Substitutions in a nanobody against a Streptomyces GbsR/MarR family regulator

The surface this nanobody covers is a mostly helical face of a GbsR/MarR family transcriptional regulator from Streptomyces, where nonpolar side chains lie among charged and polar ones. All structures and binding effects here are computed, and none has been tested by experiment.

Target sequence: MLQTQSRVLACICVTNAGSMTAADLARRLRVSPASVSKAIGQLEGQEVIRRQRDPGQRRDRYTVDEDVMYRAVVGNLQRNAILAKTVRDGADTLGADTPAGSRMKTLGQFLDHLSHSLLTWMEQWCAARSPRQGAQGSDSETE

Starting nanobody: QVQLVESGGGLVQPGRSLRLSCAASGYTSDDDYMAWYRQAPGKQRELVASILNSDLTLYADSVKGRFTISRDNGKNTVYLQMNSLKPEDTAVYYCNVILRKYWGQGTQVTVSS

Predicted complex (target, then binder):
Amino acid sequence: MLQTQSRVLACICVTNAGSMTAADLARRLRVSPASVSKAIGQLEGQEVIRRQRDPGQRRDRYTVDEDVMYRAVVGNLQRNAILAKTVRDGADTLGADTPAGSRMKTLGQFLDHLSHSLLTWMEQWCAARSPRQGAQGSDSETE
Amino acid sequence: QVQLVESGGGLVQPGRSLRLSCAASGYTSDDDYMAWYRQAPGKQRELVASILNSDLTLYADSVKGRFTISRDNGKNTVYLQMNSLKPEDTAVYYCNVILRKYWGQGTQVTVSS
């Protein structure tokens, strides 16, 4: 995440209103409107923030997507899994019987166990927070 | 608009196998989470198995060793191979993407003599 993107996201997260306009962000961060517009577009494209316009409002406001925590966890799991694969491939290239290859093999095993544990925790956490469902499930969140 | 289409359900005898498929359309492949859930009559919907693009998988204890989740690289399709089926596996099986956000209509699996 680029520095401007992170600053925009943090700025929205800390406001009591939970949302900000692009003008508010440019003023608060002391950066150009073009830089804010670029950062907003990138965050919006990644579904980290949502654009909204309340009735009677002439300017768009940006809020953090309510699913951002779950997507952040899934994103971290994916990055860890990619790193683990890279590390395992490196261990194979170096040879597991070399000191460097052995260290990379151990790191890969650690990353695999960490990722599995975090995914397990996330699924248990989400399941504990889900509403009870009857035969006609009320969490049918289709379009 | 995200759409999920499950297939592969049916009526089978205990000990037999089924393979479920779920084809997802209308979203980008940036979302890496796909899962199968099931709901028996009068029970809560429960996780059966989940998989990330990295092939990290998670299984419910009740299906571990019998079921295998897999995905087709580049086609947004997830599969559930269900072996050694038991009457307790009888349920409607739902495909899920984006961590409990989008669901399919479900496919019925019935395991009975």

Numbering is sequential along each chain and follows no antibody scheme. Every substitution is in the binder, and each variant is built on and compared with the template, meaning the best design so far.

The first variant is Ser29Phe in CDR1, where the serine has no steady contact with the target. The prediction is a regression from the template. The variant cannot be placed on the target reliably, and with no serine contact to lose, the cause is unclear.

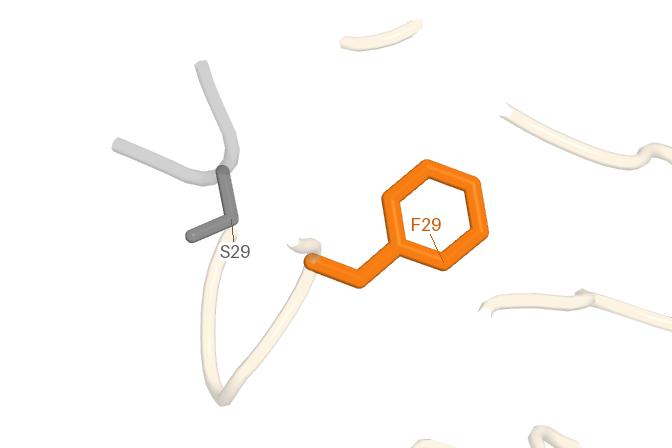
Ser29Phe, with no target residue near enough to draw; close-ups show the old side chain in gray, the new in orange and target residues in blue. Each close-up shows one of several predicted models, with close polar atoms joined by dashes; some don't hold up in repeat predictions, and the text doesn't count them.

Leu52Ile alters a CDR2 leucine that rests against the target's Leu77 and Gln78. The model suggests that it enhances recognition of the target. The binder shifts, and the isoleucine keeps those partners while also reaching target Leu119. Moving the branch closer to the backbone probably gives a better fit between the target's leucines at no cost in hydrophobicity. This variant becomes the template.

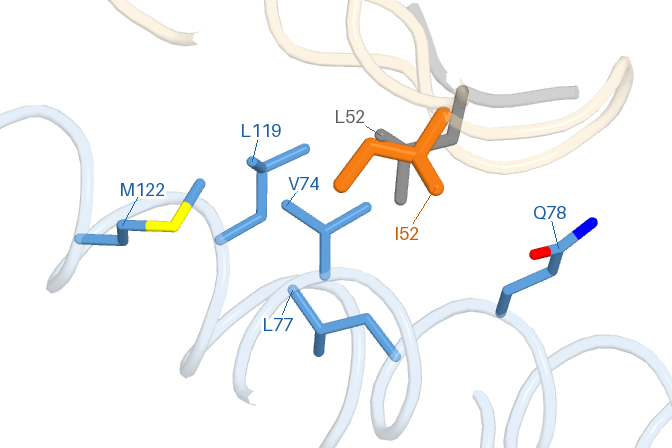
Leu52Ile with target Val74, Leu77, Gln78, Leu119 and Met122.

Asp32Glu, Tyr33Trp, Leu56Gly and Arg100Ser come together. In CDR1, Asp32 touches target Gln78 and Tyr33 hydrogen-bonds to target Glu123. Leu56 in CDR2 lies against target Leu77, Ser115 and His116, while Arg100 in CDR3 meets target Cys126 and Ala127 and hydrogen-bonds to Ser130. Against the template, this set likely loses heavily on binding. No dependable binding mode emerges. Stripping side-chain bulk from binder positions 56 and 100 is a plausible cause, though no substitution is isolated.

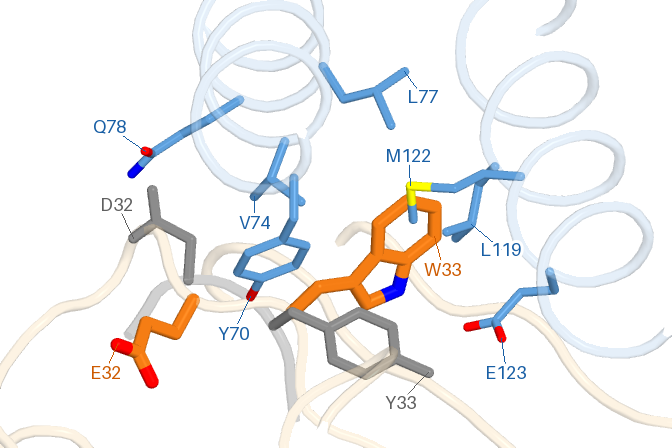
Tyr33Trp and Asp32Glu laid onto the template's pose, with target residues including Val74, Gln78 and Glu123.

Another variant combines Tyr33Phe with Ser50Asp, Ile52Val and Leu58Val in CDR2. Tyr33 bonds to target Glu123, Ser50 grazes that glutamate and target Leu119, Ile52 sits on target Leu77, Gln78 and Leu119, and Leu58 also leans on Leu119. This interface is predicted to bind far worse, and its geometry is uncertain. Removing the tyrosine hydroxyl while putting a negative charge near Glu123 may be the trouble, but the smaller valines could contribute too.

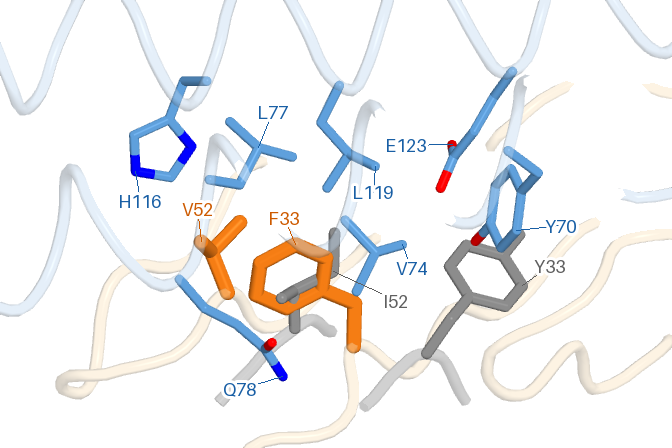
Tyr33Phe and Ile52Val with target residues including Leu77, Leu119 and Glu123.

Asp32Trp and Tyr33Phe are next joined by Leu99Met and Lys101Thr in CDR3. The original CDR1 residues contact target Gln78 and Glu123, Leu99 nestles against target Tyr70, Met122 and Cys126, and Lys101 has no steady partner in this template. Swap these in and the binder is expected to end up weaker. The model finds no convincing placement. Losing the Tyr33 hydroxyl is again a suspect, although the other changes confound it.

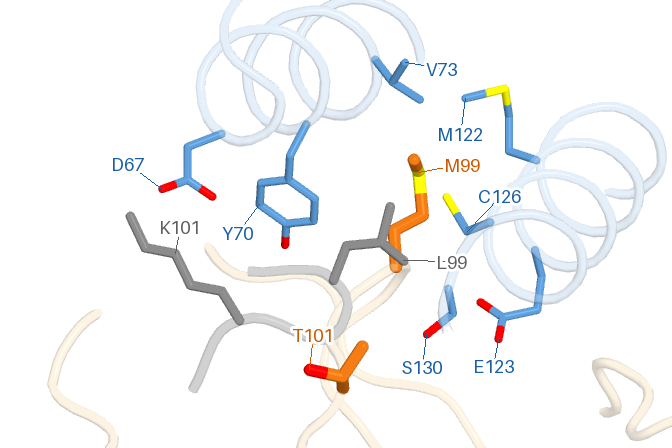
Leu99Met and Lys101Thr with target residues including Asp67, Tyr70, Met122 and Cys126.

Asp32Tyr alone replaces the aspartate lying against target Gln78. The computed result is essentially no change from the template, which is kept. The binder shifts and the tyrosine only brushes Gln78, suggesting that the aspartate is dispensable and that a ring finds little to grip here.

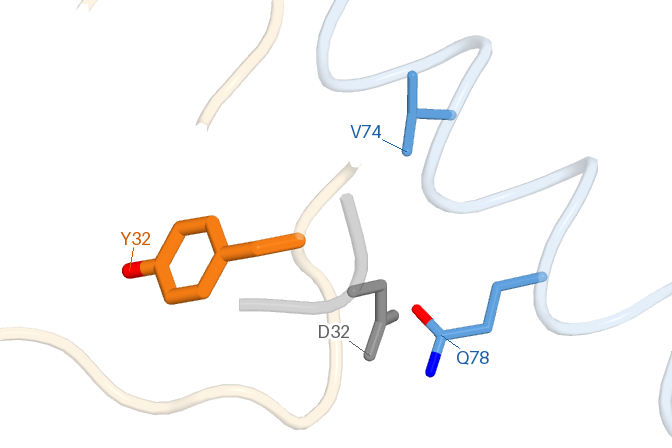
Asp32Tyr with target Val74 and Gln78.

Leu56Glu changes the CDR2 leucine that contacts target Leu77, Ser115 and His116. The model suggests that it severely hinders recognition. There is no trustworthy pose to inspect, but a carboxylate would probably pay a price for shedding water where the leucine packs comfortably.

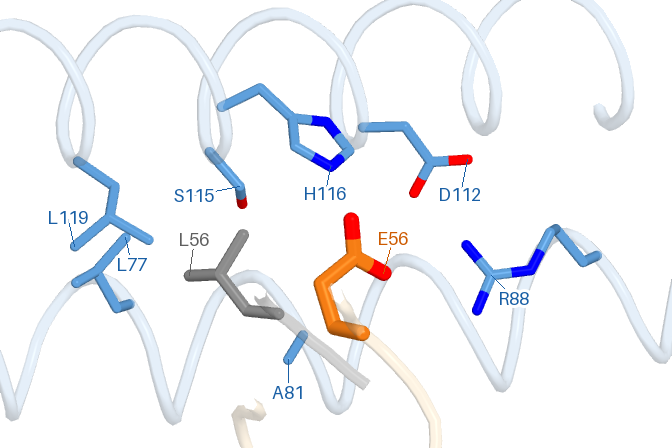
Leu56Glu with target residues including Leu77, Asp112, Ser115 and His116.

Leu56Thr puts a small, uncharged residue in place of the same leucine, beside target Leu77, Ser115 and His116. Against the template, it likely loses on binding, though by less than glutamate does. Its placement is also unresolved. Charge alone therefore seems an incomplete explanation, and the leucine's reach and nonpolar surface probably matter as well.

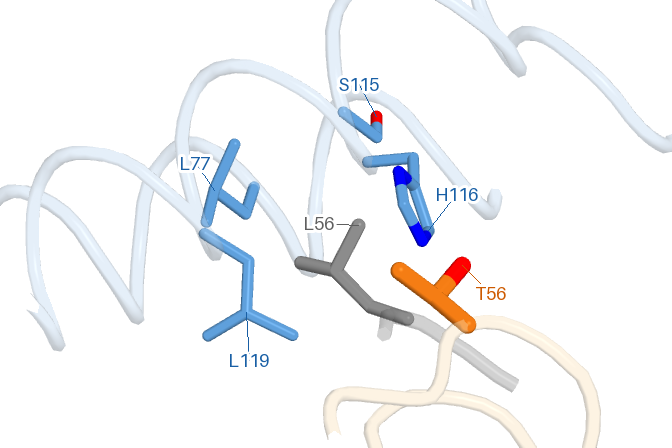
Leu56Thr with target Leu77, Ser115, His116 and Leu119.

Leu99Phe enlarges the CDR3 residue that sits against target Tyr70, Met122 and Cys126. For this variant, the interface is predicted to bind better. Phenylalanine retains those contacts, adds target Val74 and makes a backbone hydrogen bond to target Arg71. Binder Arg100 also gains a salt bridge with target Asp67. The broader ring probably covers this largely nonpolar patch more fully, and Phe99 joins Ile52 in the template.

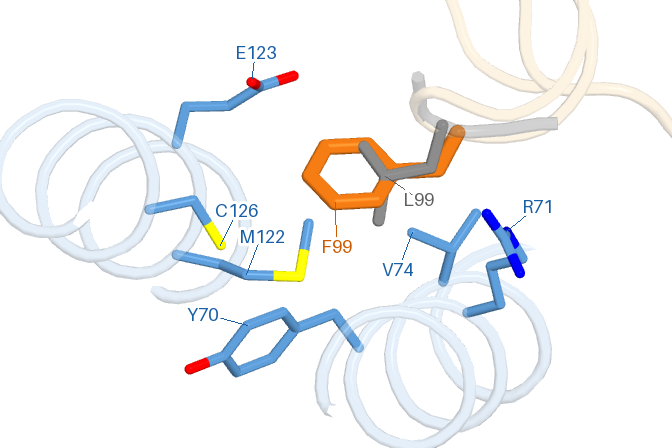
Leu99Phe, with the earlier binder laid onto the new pose, among target residues including Tyr70, Val74, Met122 and Cys126.

Asp32Arg, Asn53Thr, Leu58Asn and Ile98Leu span all three CDRs. Beforehand, Asp32 touches target Gln78, Asn53 grazes target Ala81, Leu58 lies on target Leu119, Thr120 and Glu123, and Ile98 just reaches target Arg71. With these swapped in, the model gives a stronger binder, and all four pass into the template.

In the shifted pose, Arg32 rests on target Val74 and Gln78, while Thr53 still only grazes Ala81. Asn58 stays against target Leu119 and hydrogen-bonds to Thr120 and Glu123, and Leu98 settles onto target Asp67, Tyr70 and Arg71. Binder Tyr33, Leu56 and Phe99 pick up target Leu119, Ala81 and Val73, respectively. The recently gained Phe99 backbone bond and Arg100 salt bridge disappear, as does a hydrogen bond from framework Tyr37 to target Glu123. An amide suited to the polar edge of the site and broader packing may outweigh those losses, but the credit belongs to the group.

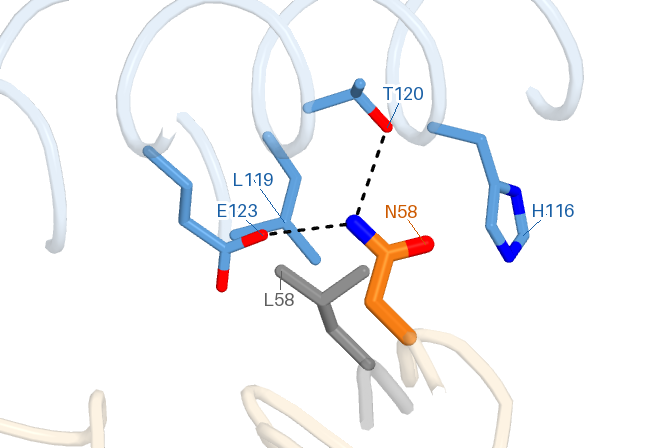
Leu58Asn with target His116, Leu119, Thr120 and Glu123.

Thr53Leu arrives with Leu98Ser, Phe99Asn and Arg100Val. Thr53 skims target Ala81, and Leu98 covers target Asp67, Tyr70 and Arg71. Phe99 now contacts target Val73, Val74, Leu119, Met122, Glu123 and Cys126, and Arg100 reaches target Cys126, Ala127 and Ser130. Against the template, this variant likely loses on binding by a wide margin. The binder moves, and although Leu53 finds target Leu77 and Gln78, Asn99 contacts only target Tyr70, Ser98 scarcely reaches it and Val100 has no stable partner. Binder Arg32 and Ile52 let go of Gln78, and Tyr33 of Val74. The loss of CDR3 packing is the likeliest explanation.

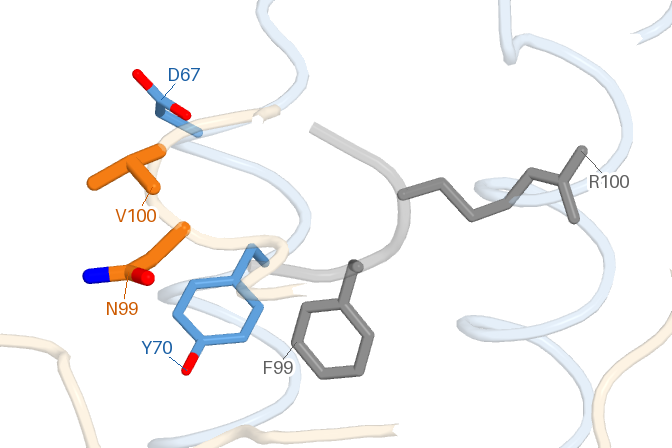
Phe99Asn and Arg100Val, with the earlier binder laid onto the new pose, beside target Asp67 and Tyr70.

Thr57Ile changes a CDR2 residue in glancing contact with target His116 and Leu119. The model suggests that it has little effect on recognition, so the threonine stays. Isoleucine merely brushes His116, probably leaving its extra nonpolar surface unused.

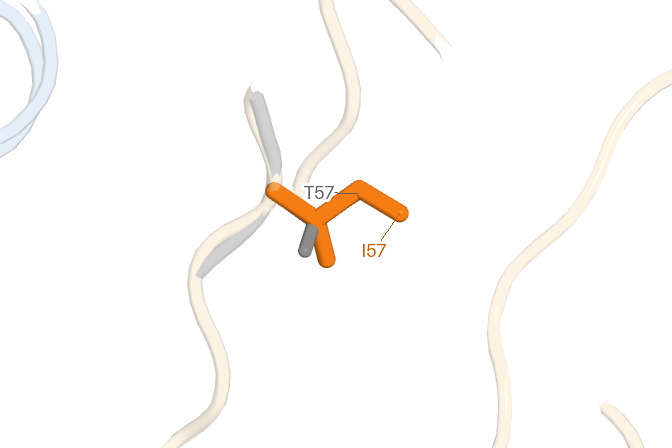
Thr57Ile, with no target residue close enough to draw.

Asp30Tyr, Ile52Asp, Leu56Met and Phe99Gly form the next variant. Asp30 in CDR1 hardly meets target Arg71. Ile52 and Leu56 both lie against target Leu77 and Leu119, among other neighbors, and Phe99 occupies the target patch around Val74 and Met122. The resulting interface is computed to bind far worse, with no reliable arrangement of the complex. Introducing charge at binder position 52 and deleting the ring at 99 would plausibly undo much of the hydrophobic contact, though the individual effects cannot be separated.

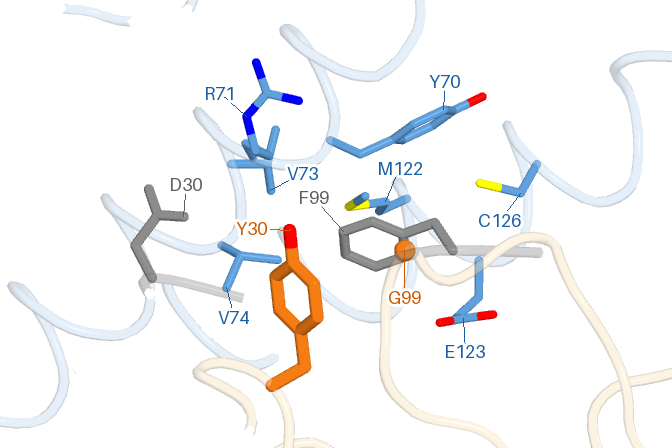
Phe99Gly and Asp30Tyr with target residues including Arg71, Val74, Met122 and Cys126.

Thr57Val returns to the threonine that skims target His116 and Leu119. This interface is predicted to bind about the same, and the template is kept. Val57 makes a backbone hydrogen bond to His116, without evident benefit. Taken with the isoleucine result, this suggests that the position is indifferent among these branched side chains.

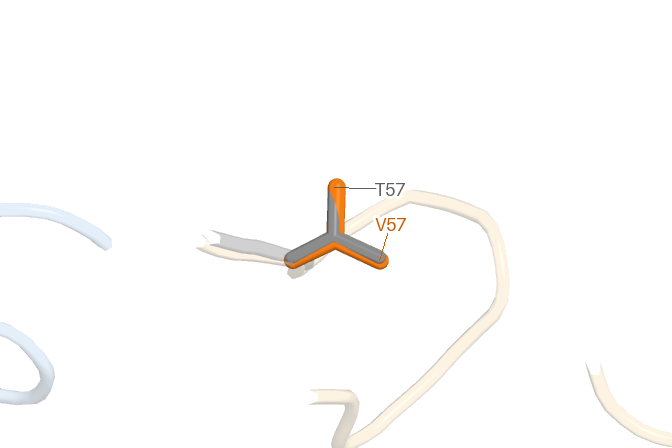
Thr57Val, with no target residue within drawing range.

Asp30Arg, Thr53Trp, Leu98Glu and Arg100Trp are made together. Asp30 and Thr53 lightly touch target Arg71 and Ala81, respectively. Leu98 lies on target Asp67, Tyr70 and Arg71, and Arg100 runs along target Cys126 and Ala127 and hydrogen-bonds to Ser130. Swap these in and the binder is expected to end up much weaker. In the altered pose, Arg30 has no lasting contact, Trp53 meets target Gln78, Glu98 keeps only Tyr70, and Trp100 retains the arginine's neighbors without its hydrogen bond. Glu98 may be repelled by Asp67. Binder Arg32 and Ile52 again lose Gln78, and Tyr33 loses target Val74, just as in the variant containing Leu53. A bulky residue at 53 may thus displace its neighbors, though neither variant isolates that effect.

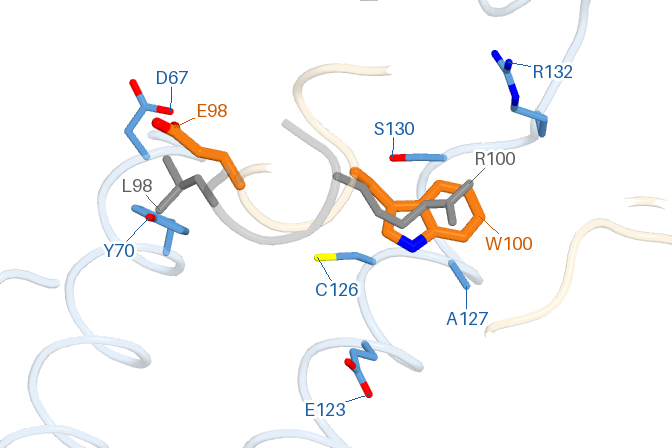
Arg100Trp and Leu98Glu with target residues including Asp67, Tyr70, Cys126 and Ser130.

Ser29Phe is now tried on the current template, where the serine still has no regular target partner. The prediction is a regression from the template. Phenylalanine finds no steady contact either, while binder Asp31 replaces Arg32 against target Gln78. The ring may act indirectly, by rearranging CDR1.

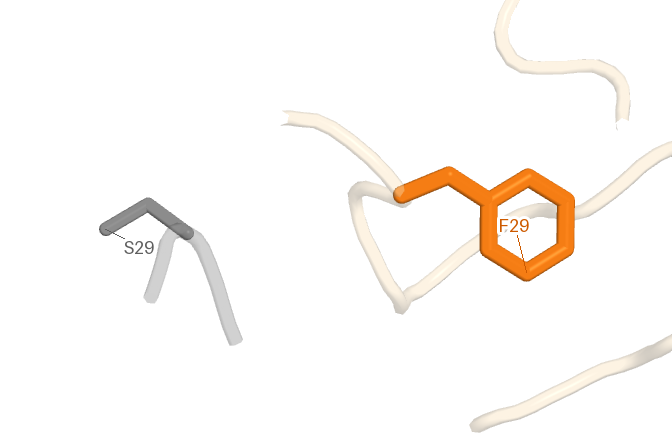
Ser29Phe, with the earlier binder laid onto the new pose and no target residue near enough to draw.

Lys101Arg changes a CDR3 lysine that now forms a salt bridge with target Asp67 and leans on Tyr70. The model suggests that recognition is essentially unaffected, so the lysine remains. Arginine preserves those contacts and adds a salt bridge with target Glu66. That pairing may gain little because water already solvates such charges well.

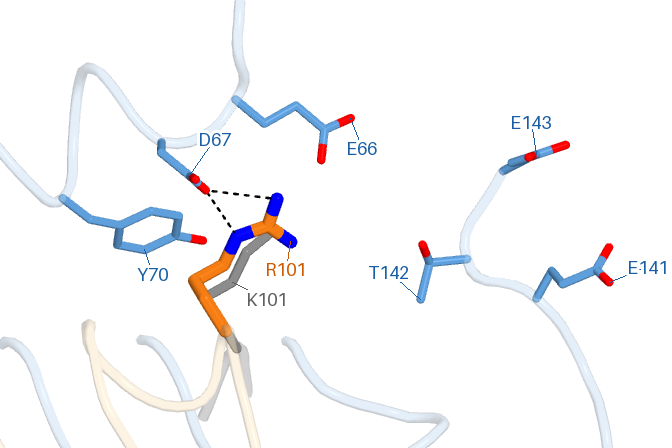
Lys101Arg with target residues including Glu66, Asp67 and Tyr70.

Leu56Tyr replaces the leucine now surrounded by target Leu77, Ala81, Ser115, His116 and Leu119. Against the template, it likely loses badly on binding. Tyrosine contacts target Ala81 and hydrogen-bonds to Asp112 and Ser115, but gives up Leu77, His116 and Leu119. As with glutamate and threonine, a more polar side chain of a different shape apparently cannot replace the leucine's fit, even when it makes new hydrogen bonds.

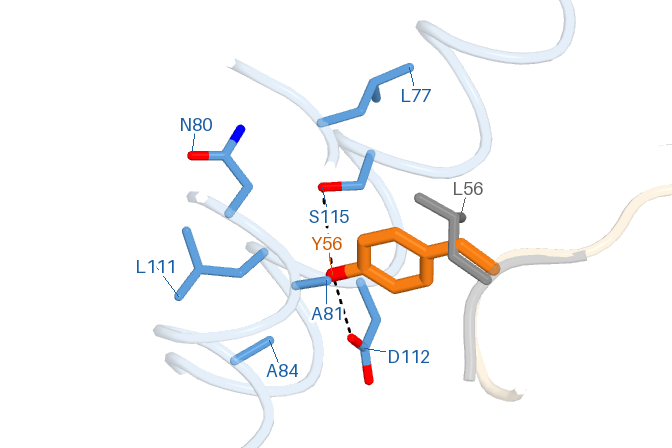
Leu56Tyr with target residues including Leu77, Ala81, Asp112 and Ser115.

The best design overall carries Asp32Arg, Leu52Ile, Asn53Thr, Leu58Asn, Ile98Leu and Leu99Phe. It is predicted to bind far better than the starting nanobody, with moderate confidence in the modeled interface.

Final nanobody: QVQLVESGGGLVQPGRSLRLSCAASGYTSDDRYMAWYRQAPGKQRELVASIITSDLTNYADSVKGRFTISRDNGKNTVYLQMNSLKPEDTAVYYCNVLFRKYWGQGTQVTVSS

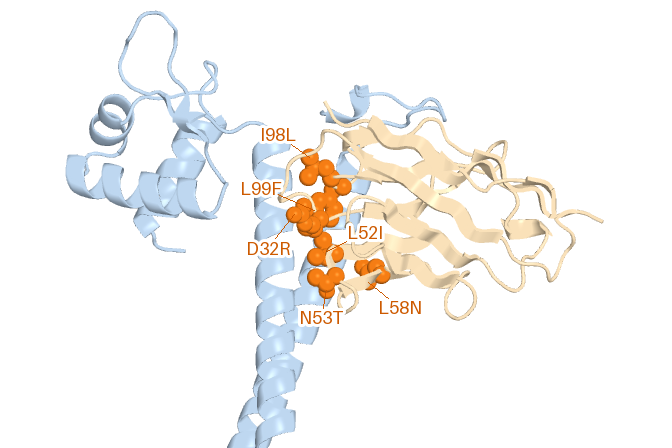
The whole final complex, with the target in pale blue, the binder in pale orange and side chains that differ from the start as orange spheres.

For this target, the predictions favor closely fitted hydrophobic side chains at the center of the interface. Binder Ile52 and Leu56 cover target Leu77 and Leu119, and binder Phe99 covers the target patch around Val73, Val74, Met122 and Cys126. Single substitutions support each of these choices.

Around that center, the favored design supplies polar partners, although the evidence here comes mostly from modeled contacts and grouped substitutions. Binder Tyr33, Ser50 and Asn58 hydrogen-bond to target Glu123, and binder Arg100 to target Ser130. Binder Asp55 pairs with target Arg88, and either lysine or arginine at 101 pairs with target Asp67. Binder Arg32 and Leu98 extend the packing along the target helix from Gln78 to Asp67, while position 57 accepts threonine, valine or isoleucine.

The predictions argue most directly against glutamate, threonine or tyrosine at binder position 56 and phenylalanine at 29. More tentatively, they discourage replacing Tyr33, placing acids at 50, 52 or 98, adding bulk at 53 and shrinking the side chains at 98 through 100. They favor keeping the nonpolar packing intact over trading it for new hydrogen bonds.